Q: The target is a transport-associated OB type 1 domain-containing protein from Desulfurella, with this sequence: MIINEIEGVLENTEFSNGVYFFEVNVKGDTFFILQLQNGCDKLNTVKLRFRENDVSIAKNAISEISISNIHKAIVKSIENGHLLARIELLYKGHLIYSLVTNKSLKKLNIKVNDEVYFLVKAISIEVLCE

The starting nanobody is: EVQLVESGGGLVQPGGSLTLSCAASGFTFSVNAFAWYRQAPGKKRELVAGILINGNAMYMDSVKGRFTISRDNAKNSVYLQMNSLRAEDTAVYYCATDTNGGRITVGGDYDLWGQGTLVTVSS

Predicted complex (target, then binder):
């Protein structure tokens, strides 16, 4: 299991009703994070962590969906297993991994060098402040 | 009247200490997050520290370990204790909040700001 880690700058934070909300800028894109525990005492640079199995792929833009983090990336490589496929994405100089079923990969007809969207729920991302 | 009033600025030598105060009036203090910003001559205003409604404090890297933000809900006040001051800490310091919000933002799009208090760190 691969855990993705990317760096960004904390731009907004809020605490309400036991929930922390973060907005993090990653080279011009905003990521949204909801975290039930562990505040953050760092205002500048933070790390975002999310598991490869929490990353979904869409071939086209989707606007009416509850997933808050939707960003473009380029498919760099595809590693096929029997039931699962790992997709390696190039995203603003970061490598991001998505684990999908082989059925989904074939249905979407995703190829190396395709531009795709990756999707991650706000609650699936952890903010690391140190 | 809804306002924030900073005080406590002044001239201090490098390595010295100052405490800034921000007195709030005209709104419900305990449900707001507060931030300290600073602006040095010729530079953009930058977020220094923030404090959430639950009391959790946040700091920019260059002041972490030297500055402490705190709040006293009974006195409707926010404080910034500044220790081990350096020449680069010279700036006008501002207190800010959203009157209807509990968030801290880096961009500084708050609806309420104080007038500022000057801190000069010089030998």
């Amino acid at each position: 299991m691969i855990i993705n880690e990317i760096e960004g700058v904390l731009e907004n934070t809020e605490f309400s009703n036991g929930v922390y909300f973060f907005e993090v800028n990653v080279k011009g894109d905003t990521f949204f994070i909801l975290q039930l525990q562990n505040g953050c005492d760092k205002l500048n640079t933070v790390k975002l962590r999310f598991r490869e199995n929490d990353v979904s792929i869409a071939k086209n833009a989707i606007s009416e969906i509850s997933i808050s983090n939707i960003h473009k990336a380029i498919v760099k490589s595809i590693e096929n297993g029997h039931l699962l496929a790992r997709i390696e994405l190039l995203y603003k100089g970061h490598l991001i991994y998505s684990l999908v079923t082989n059925k989904s990969l074939k249905k979407l007809n995703i190829k190396v060098n395709d531009e795709v969207y990756f999707l991650v729920k706000a609650i699936s991302i952890e903010v690391l402040c140190e | 009247e809804v306002q924030l009033v900073e005080s406590g600025g002044g001239l201090v030598q490098p390595g010295g200490s100052l405490t800034l105060s921000c007195a709030a009036s005209g709104f419900t203090f305990s449900v707001n997050a507060f931030a300290w910003y600073r602006q040095a001559p010729g530079k953009k205003r930058e977020l220094v520290a923030g404090i959430l409604i639950n009391g959790n404090a946040m700091y920019m890297d260059s002041v972490k370990g030297r500055f402490t933000i705190s709040r006293d809900n009974a006195k409707n006040s926010v404080y910034l204790q500044m220790n081990s001051l350096r020449a680069e800490d010279t700036a006008v310091y501002y207190c800010a909040t959203d009157t209807n919000g509990g968030r801290i933002t880096v961009g500084g799009d708050y609806d309420l700001w104080g007038q500022g208090t000057l801190v000069t760190v010089s030998s």

A: All structures here, and the effects of all edits, are inferred from predictions rather than measured.

Q: Numbering each chain sequentially, the first round makes M58K in the binder's CDR2. What happens?

A: Predicted binding is greatly reduced. M58 rests against the target's T13, C40, D41 and L43, and with lysine there is no reliable bound pose. Although the acidic D41 is nearby, a charge probably costs too much in this partly nonpolar spot. The starting design remains the incumbent, the best so far.

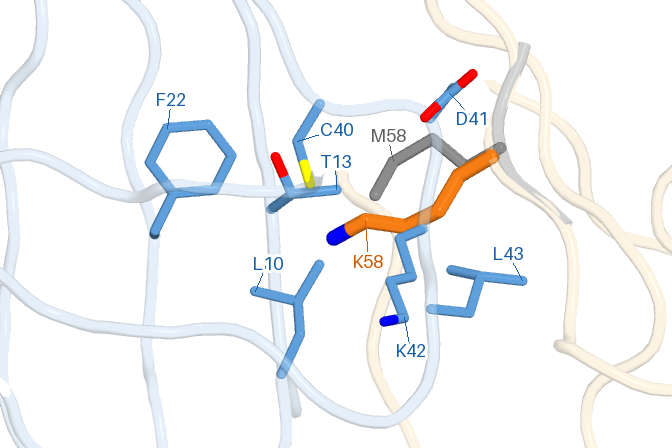
M58K overlaid on the earlier pose, with the old side chain gray, the new one orange, and target residues including T13, D41 and L43 blue. Throughout, dashed lines are the polar contacts of just the one model drawn; the description keeps to bonds found in a majority of the models.

Q: What about L52Y in CDR2, with G102F and I104Q in CDR3?

A: They sharply reduce predicted binding. In the incumbent, L52 lies against target T13, E14, F15 and Y20, G102 grazes that strand, and I104 pairs its backbone with T13. The variant has no dependable placement, perhaps because of added bulk or the more polar glutamine.

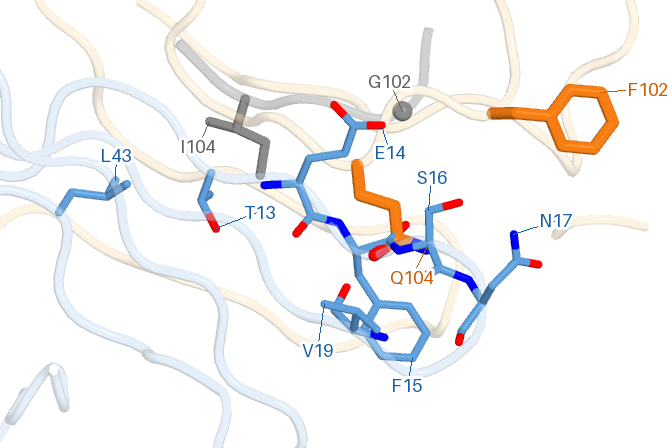
G102F and I104Q on the earlier pose, near target T13, E14, F15 and L43.

Q: And G102R with V106F, both in CDR3?

A: Predicted binding is reduced. V106 leans on target E11 and makes a backbone hydrogen bond with it. Both replacements are larger and may crowd the loop against the strand, but the pose is too uncertain to tell.

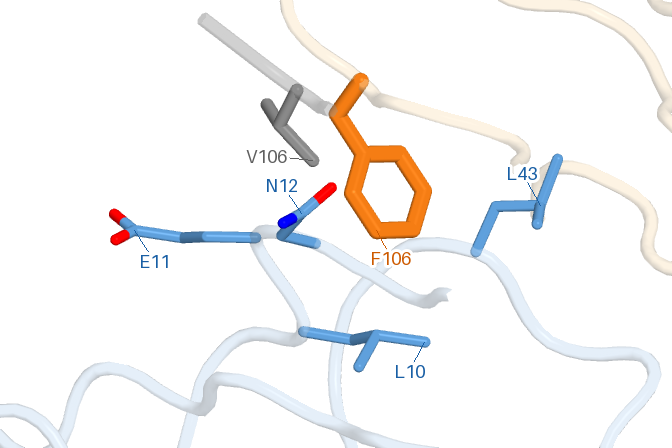
V106F beside target L10, E11, N12 and L43.

Q: How do L52T, Y59A and G102Q fare?

A: Predicted binding is much reduced, with no convincing pose. Threonine offers less nonpolar surface to target F15 and Y20. The binder's Y59, in CDR2, bonds to target D41 and L43 through its backbone, which alanine could also do, though the ring may help hold that backbone in place.

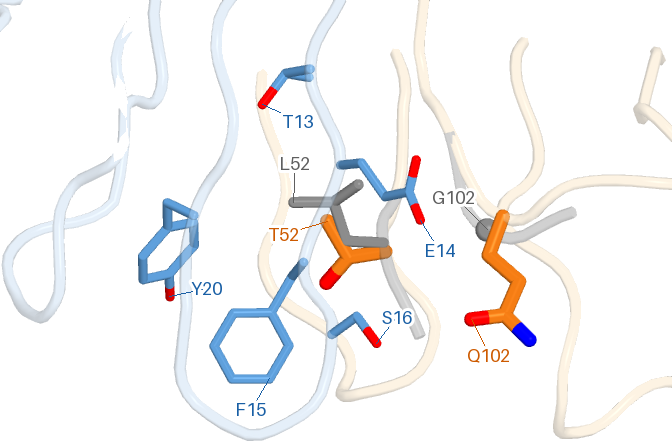
L52T and G102Q on the earlier pose, with target T13, E14, F15 and Y20.

Q: What comes of M58L in CDR2 and T105S in CDR3?

A: Predicted binding is improved, and both edits enter the incumbent. L58 keeps the contacts with target T13, D41 and L43 while exchanging C40 for K42. S105 preserves the hydrogen bond to target N12. Leucine is still hydrophobic but less flexible than methionine, which may help, although either edit could be responsible.

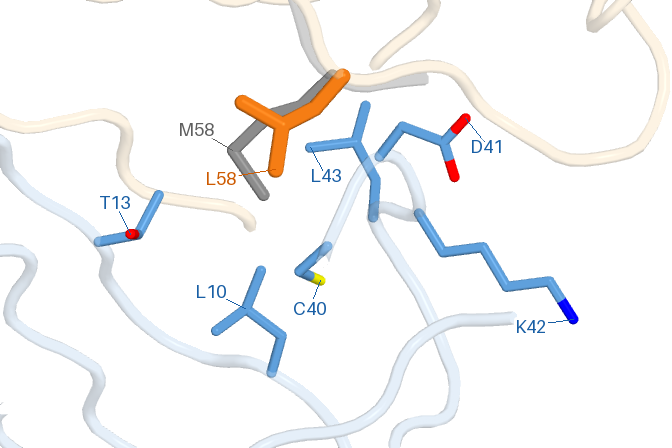
M58L among target T13, C40, D41, K42 and L43.

Q: From there, what do the CDR2 edits N54G, A57S and L58I do?

A: They reduce predicted binding severely, leaving the pose unresolved. Glycine removes the N54 side chain, which touches target F15 and hydrogen-bonds to Y20. A57 only brushes target D41, while isoleucine branches closer to the backbone than leucine and may fit position 58 less well.

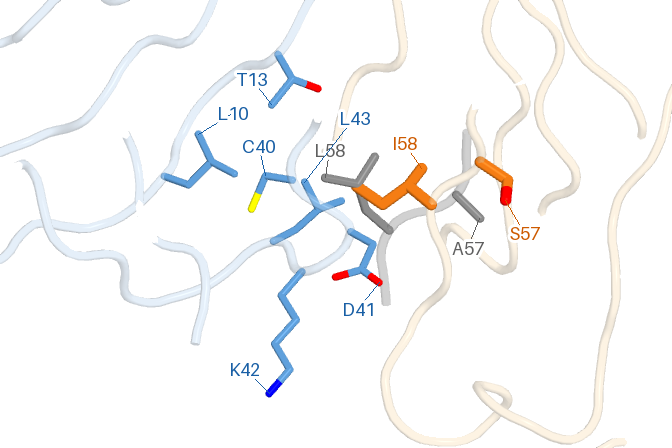
L58I and A57S near target T13, D41, K42 and L43.

Q: Staying in CDR2, what about L52P with I53V?

A: The result is a large reduction in predicted binding. Both original residues contact target F15, and the variant cannot be placed reliably. Proline restricts the backbone and may distort the loop, while valine shortens the reach of position 53.

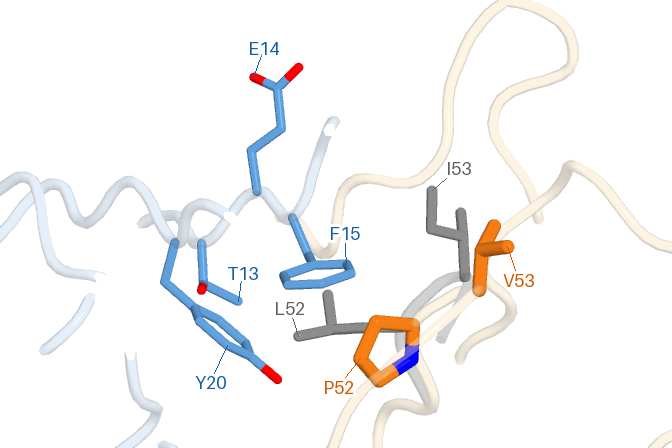
L52P and I53V facing target T13, E14, F15 and Y20.

Q: How does A57Y with S105E turn out?

A: Predicted binding is strongly reduced, and no clear pose emerges. Tyrosine adds a ring where alanine scarcely meets target D41. Glutamate replaces the small hydroxyl side chain bonded to target N12, and might be repelled by the neighboring E11.

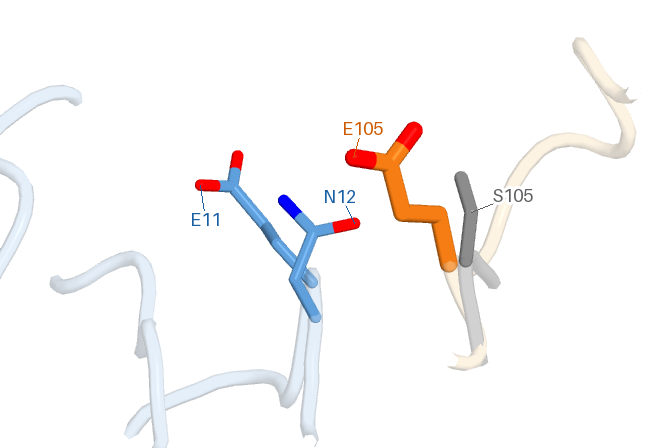
S105E on the earlier pose, next to target E11 and N12.

Q: What happens with G102Y and I104L?

A: The pair greatly reduces predicted binding. I104 bonds backbone to backbone with target T13, and isoleucine favors that extended shape more than leucine does. Glycine at 102 may also provide room or flexibility. Without a trustworthy pose, both ideas are tentative.

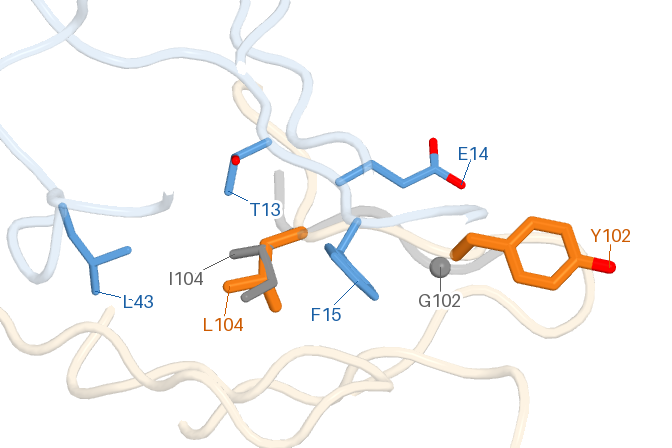
G102Y and I104L on the earlier pose, by target T13, E14, F15 and L43.

Q: And L52F alone?

A: Predicted binding is reduced, so the incumbent keeps leucine. Phenylalanine meets the same target residues, T13, E14, F15 and Y20, and the contacts do not explain the decline.

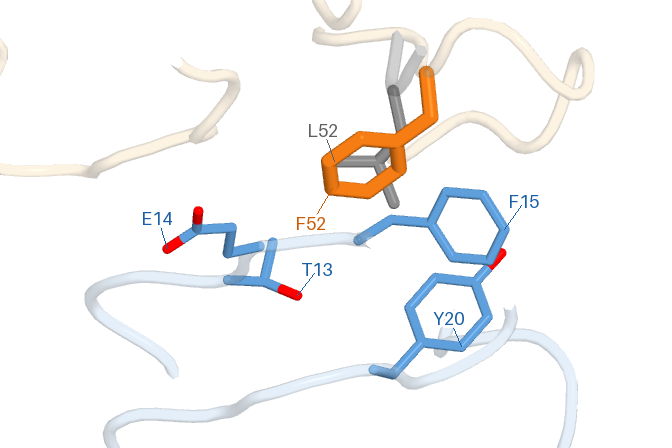
L52F against target T13, E14, F15 and Y20.

Q: What does a round of Y59L and G102D give?

A: Predicted binding is heavily reduced, and the nanobody sits differently. Position 59 loses its backbone bonds to target D41 and L43 and has no lasting contact, while D102 makes a backbone hydrogen bond with target S16. That new bond apparently cannot make up for the original arrangement.

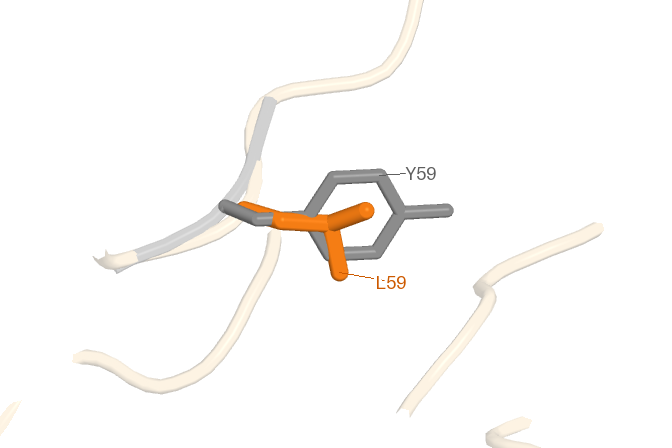
Y59L with the old binder laid onto the new pose, and no target residue near enough to draw.

Q: Suppose L52F comes with N32G in CDR1 and D98N in CDR3?

A: Then predicted binding is reduced by a wide margin. F52 still meets target T13, E14, F15 and Y20, and binder positions 32 and 98 make no persistent contact before or after. Since the drop exceeds that of L52F alone, one or both added edits may act indirectly, through loop shape.

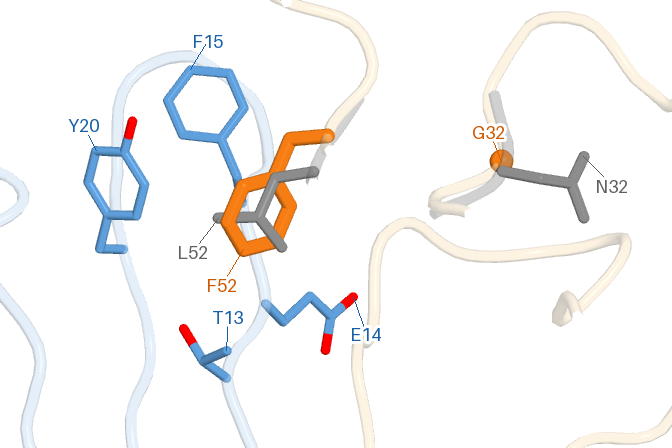
L52F and N32G with target T13, E14, F15 and Y20.

Q: What about N54V, A57K and L58D in CDR2?

A: Predicted binding is sharply reduced, with no settled pose. Valine cannot make the side-chain hydrogen bond to target Y20, and lysine adds bulk and charge. Aspartate puts a negative charge beside the target's acidic D41 and nonpolar L43, probably a poor match for both.

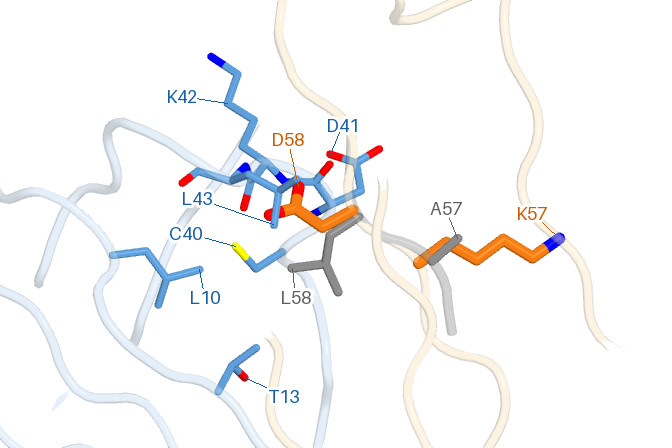
L58D and A57K on the earlier pose, near target T13, D41, K42 and L43.

Q: How do S30P, N56F and V106H do, one in each CDR?

A: They improve predicted binding, and this becomes the incumbent. F56 trades a hydrogen bond to target Y20 for packing across Y20, N38 and D41. H106 retains the backbone pairing with target E11, touches L43, and hydrogen-bonds to the backbones of L10 and L43, which a valine side chain cannot do. P30 makes no consistent contact.

Elsewhere, binder R103 gains a salt bridge to target E23, and binder L52 loses touch with target T13. The new contacts at 56 and 106 plausibly explain the gain, but no edit is isolated.

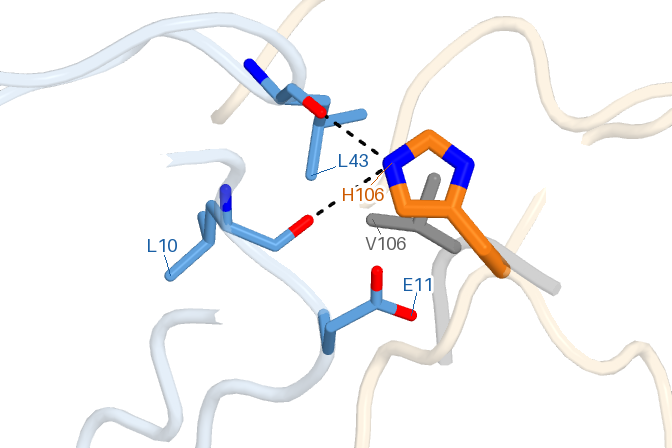
V106H beside target L10, E11 and L43.

Q: On that design, what follows from L58F, G102H and R103Y?

A: Predicted binding is greatly reduced, and the placement becomes uncertain. R103 lies against target E14 and pairs with E23, a salt bridge that tyrosine cannot form. The rings at 58 and 102 may also be too large for their sites near target T13.

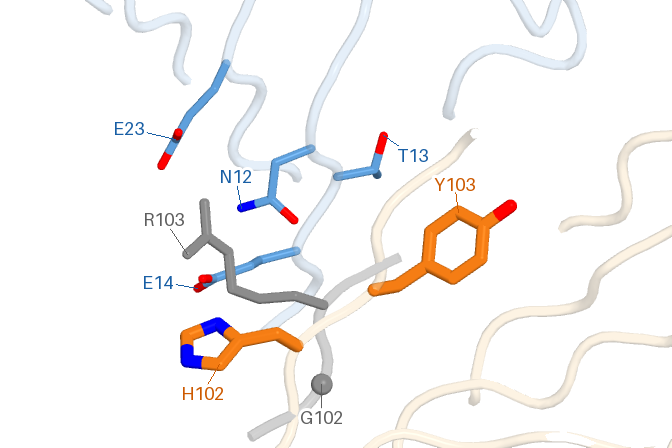
R103Y and G102H near target N12, T13, E14 and E23.

Q: What does L52F alone do in this incumbent?

A: Here predicted binding is improved, and the edit is kept. Leucine touches target E14, F15 and Y20, whereas phenylalanine covers T13, E14 and F15. Binder N32 gains a hydrogen bond to the backbone of target F15, and binder I53 now packs against that residue. R103 loses its salt bridge to target E23, and S105 its hydrogen bond to target N12.

The same edit reduces predicted binding without P30, F56 and H106, so its value depends on that background. Perhaps F56, by covering target Y20, lets the ring at 52 settle toward T13.

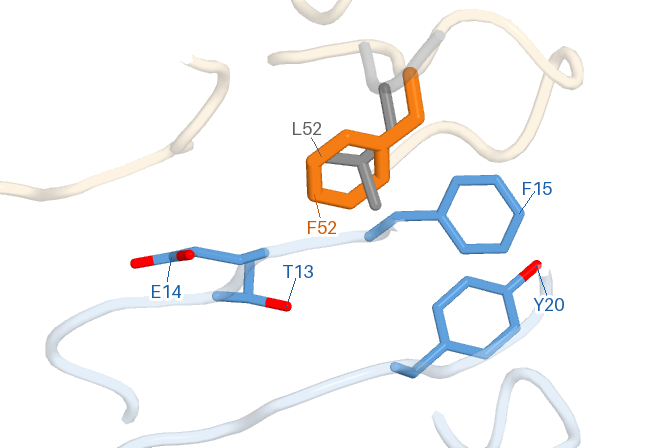
L52F alongside target T13, E14, F15 and Y20.

Q: And S105T with H106Y in CDR3?

A: A large reduction in predicted binding follows, with no reliable pose. Threonine beside target N12 is tolerated in the starting design, so suspicion falls more on tyrosine, which may not reproduce histidine's bonds to target L10 and L43. This round cannot separate the two.

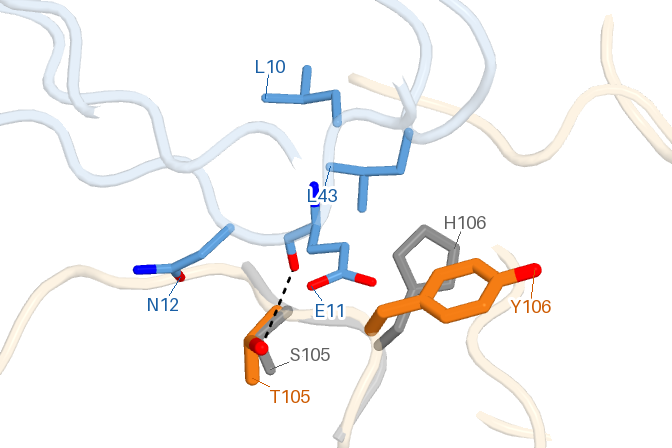
H106Y and S105T with target L10, E11, N12 and L43.

Q: Which design is best overall?

A: The one carrying S30P, L52F, N56F, M58L, T105S and V106H. Its predicted binding is greatly improved over the start, with moderate confidence in the modelled interface. Its sequence is: EVQLVESGGGLVQPGGSLTLSCAASGFTFPVNAFAWYRQAPGKKRELVAGIFINGFALYMDSVKGRFTISRDNAKNSVYLQMNSLRAEDTAVYYCATDTNGGRISHGGDYDLWGQGTLVTVSS

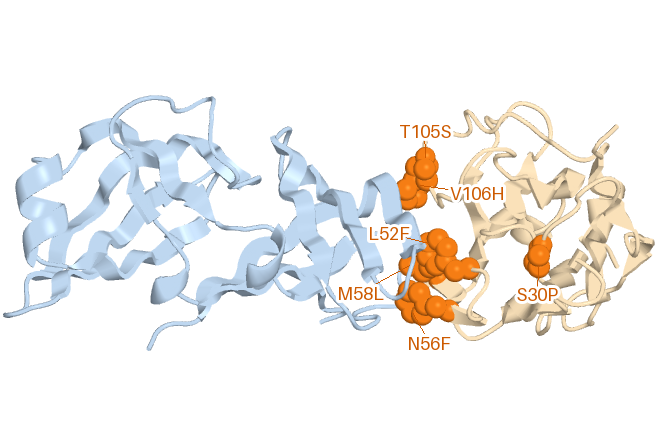
The final complex, with the target pale blue, the binder pale orange, and side chains that differ from the start as orange spheres.

Q: What does this target want from a binder?

A: The predictions favor backbone pairing along two stretches. Binder I104 and H106 pair with the target strand at T13 and E11, and binder Y59 pairs with the target loop at D41 and L43. The framework supports this, with L47, M60 and D61 around target L43 and N44, and K64 forming a salt bridge to target D41.

For binder side chains, they favor leucine at 58, an aromatic ring at 56 against target Y20, asparagine at 54 to hydrogen-bond to that tyrosine, a small serine at 105, and histidine at 106 to reach the target backbone. Phenylalanine at 52 is favored only in the background carrying P30, F56 and H106.

They disfavor lysine at 58, and probably charge there in general. Every variant replacing G102, Y59, N54 or I104 also fares worse, as do those with tyrosine, threonine or proline at 52. Those edits always come with others, so avoiding them is a precaution that the predictions support only indirectly.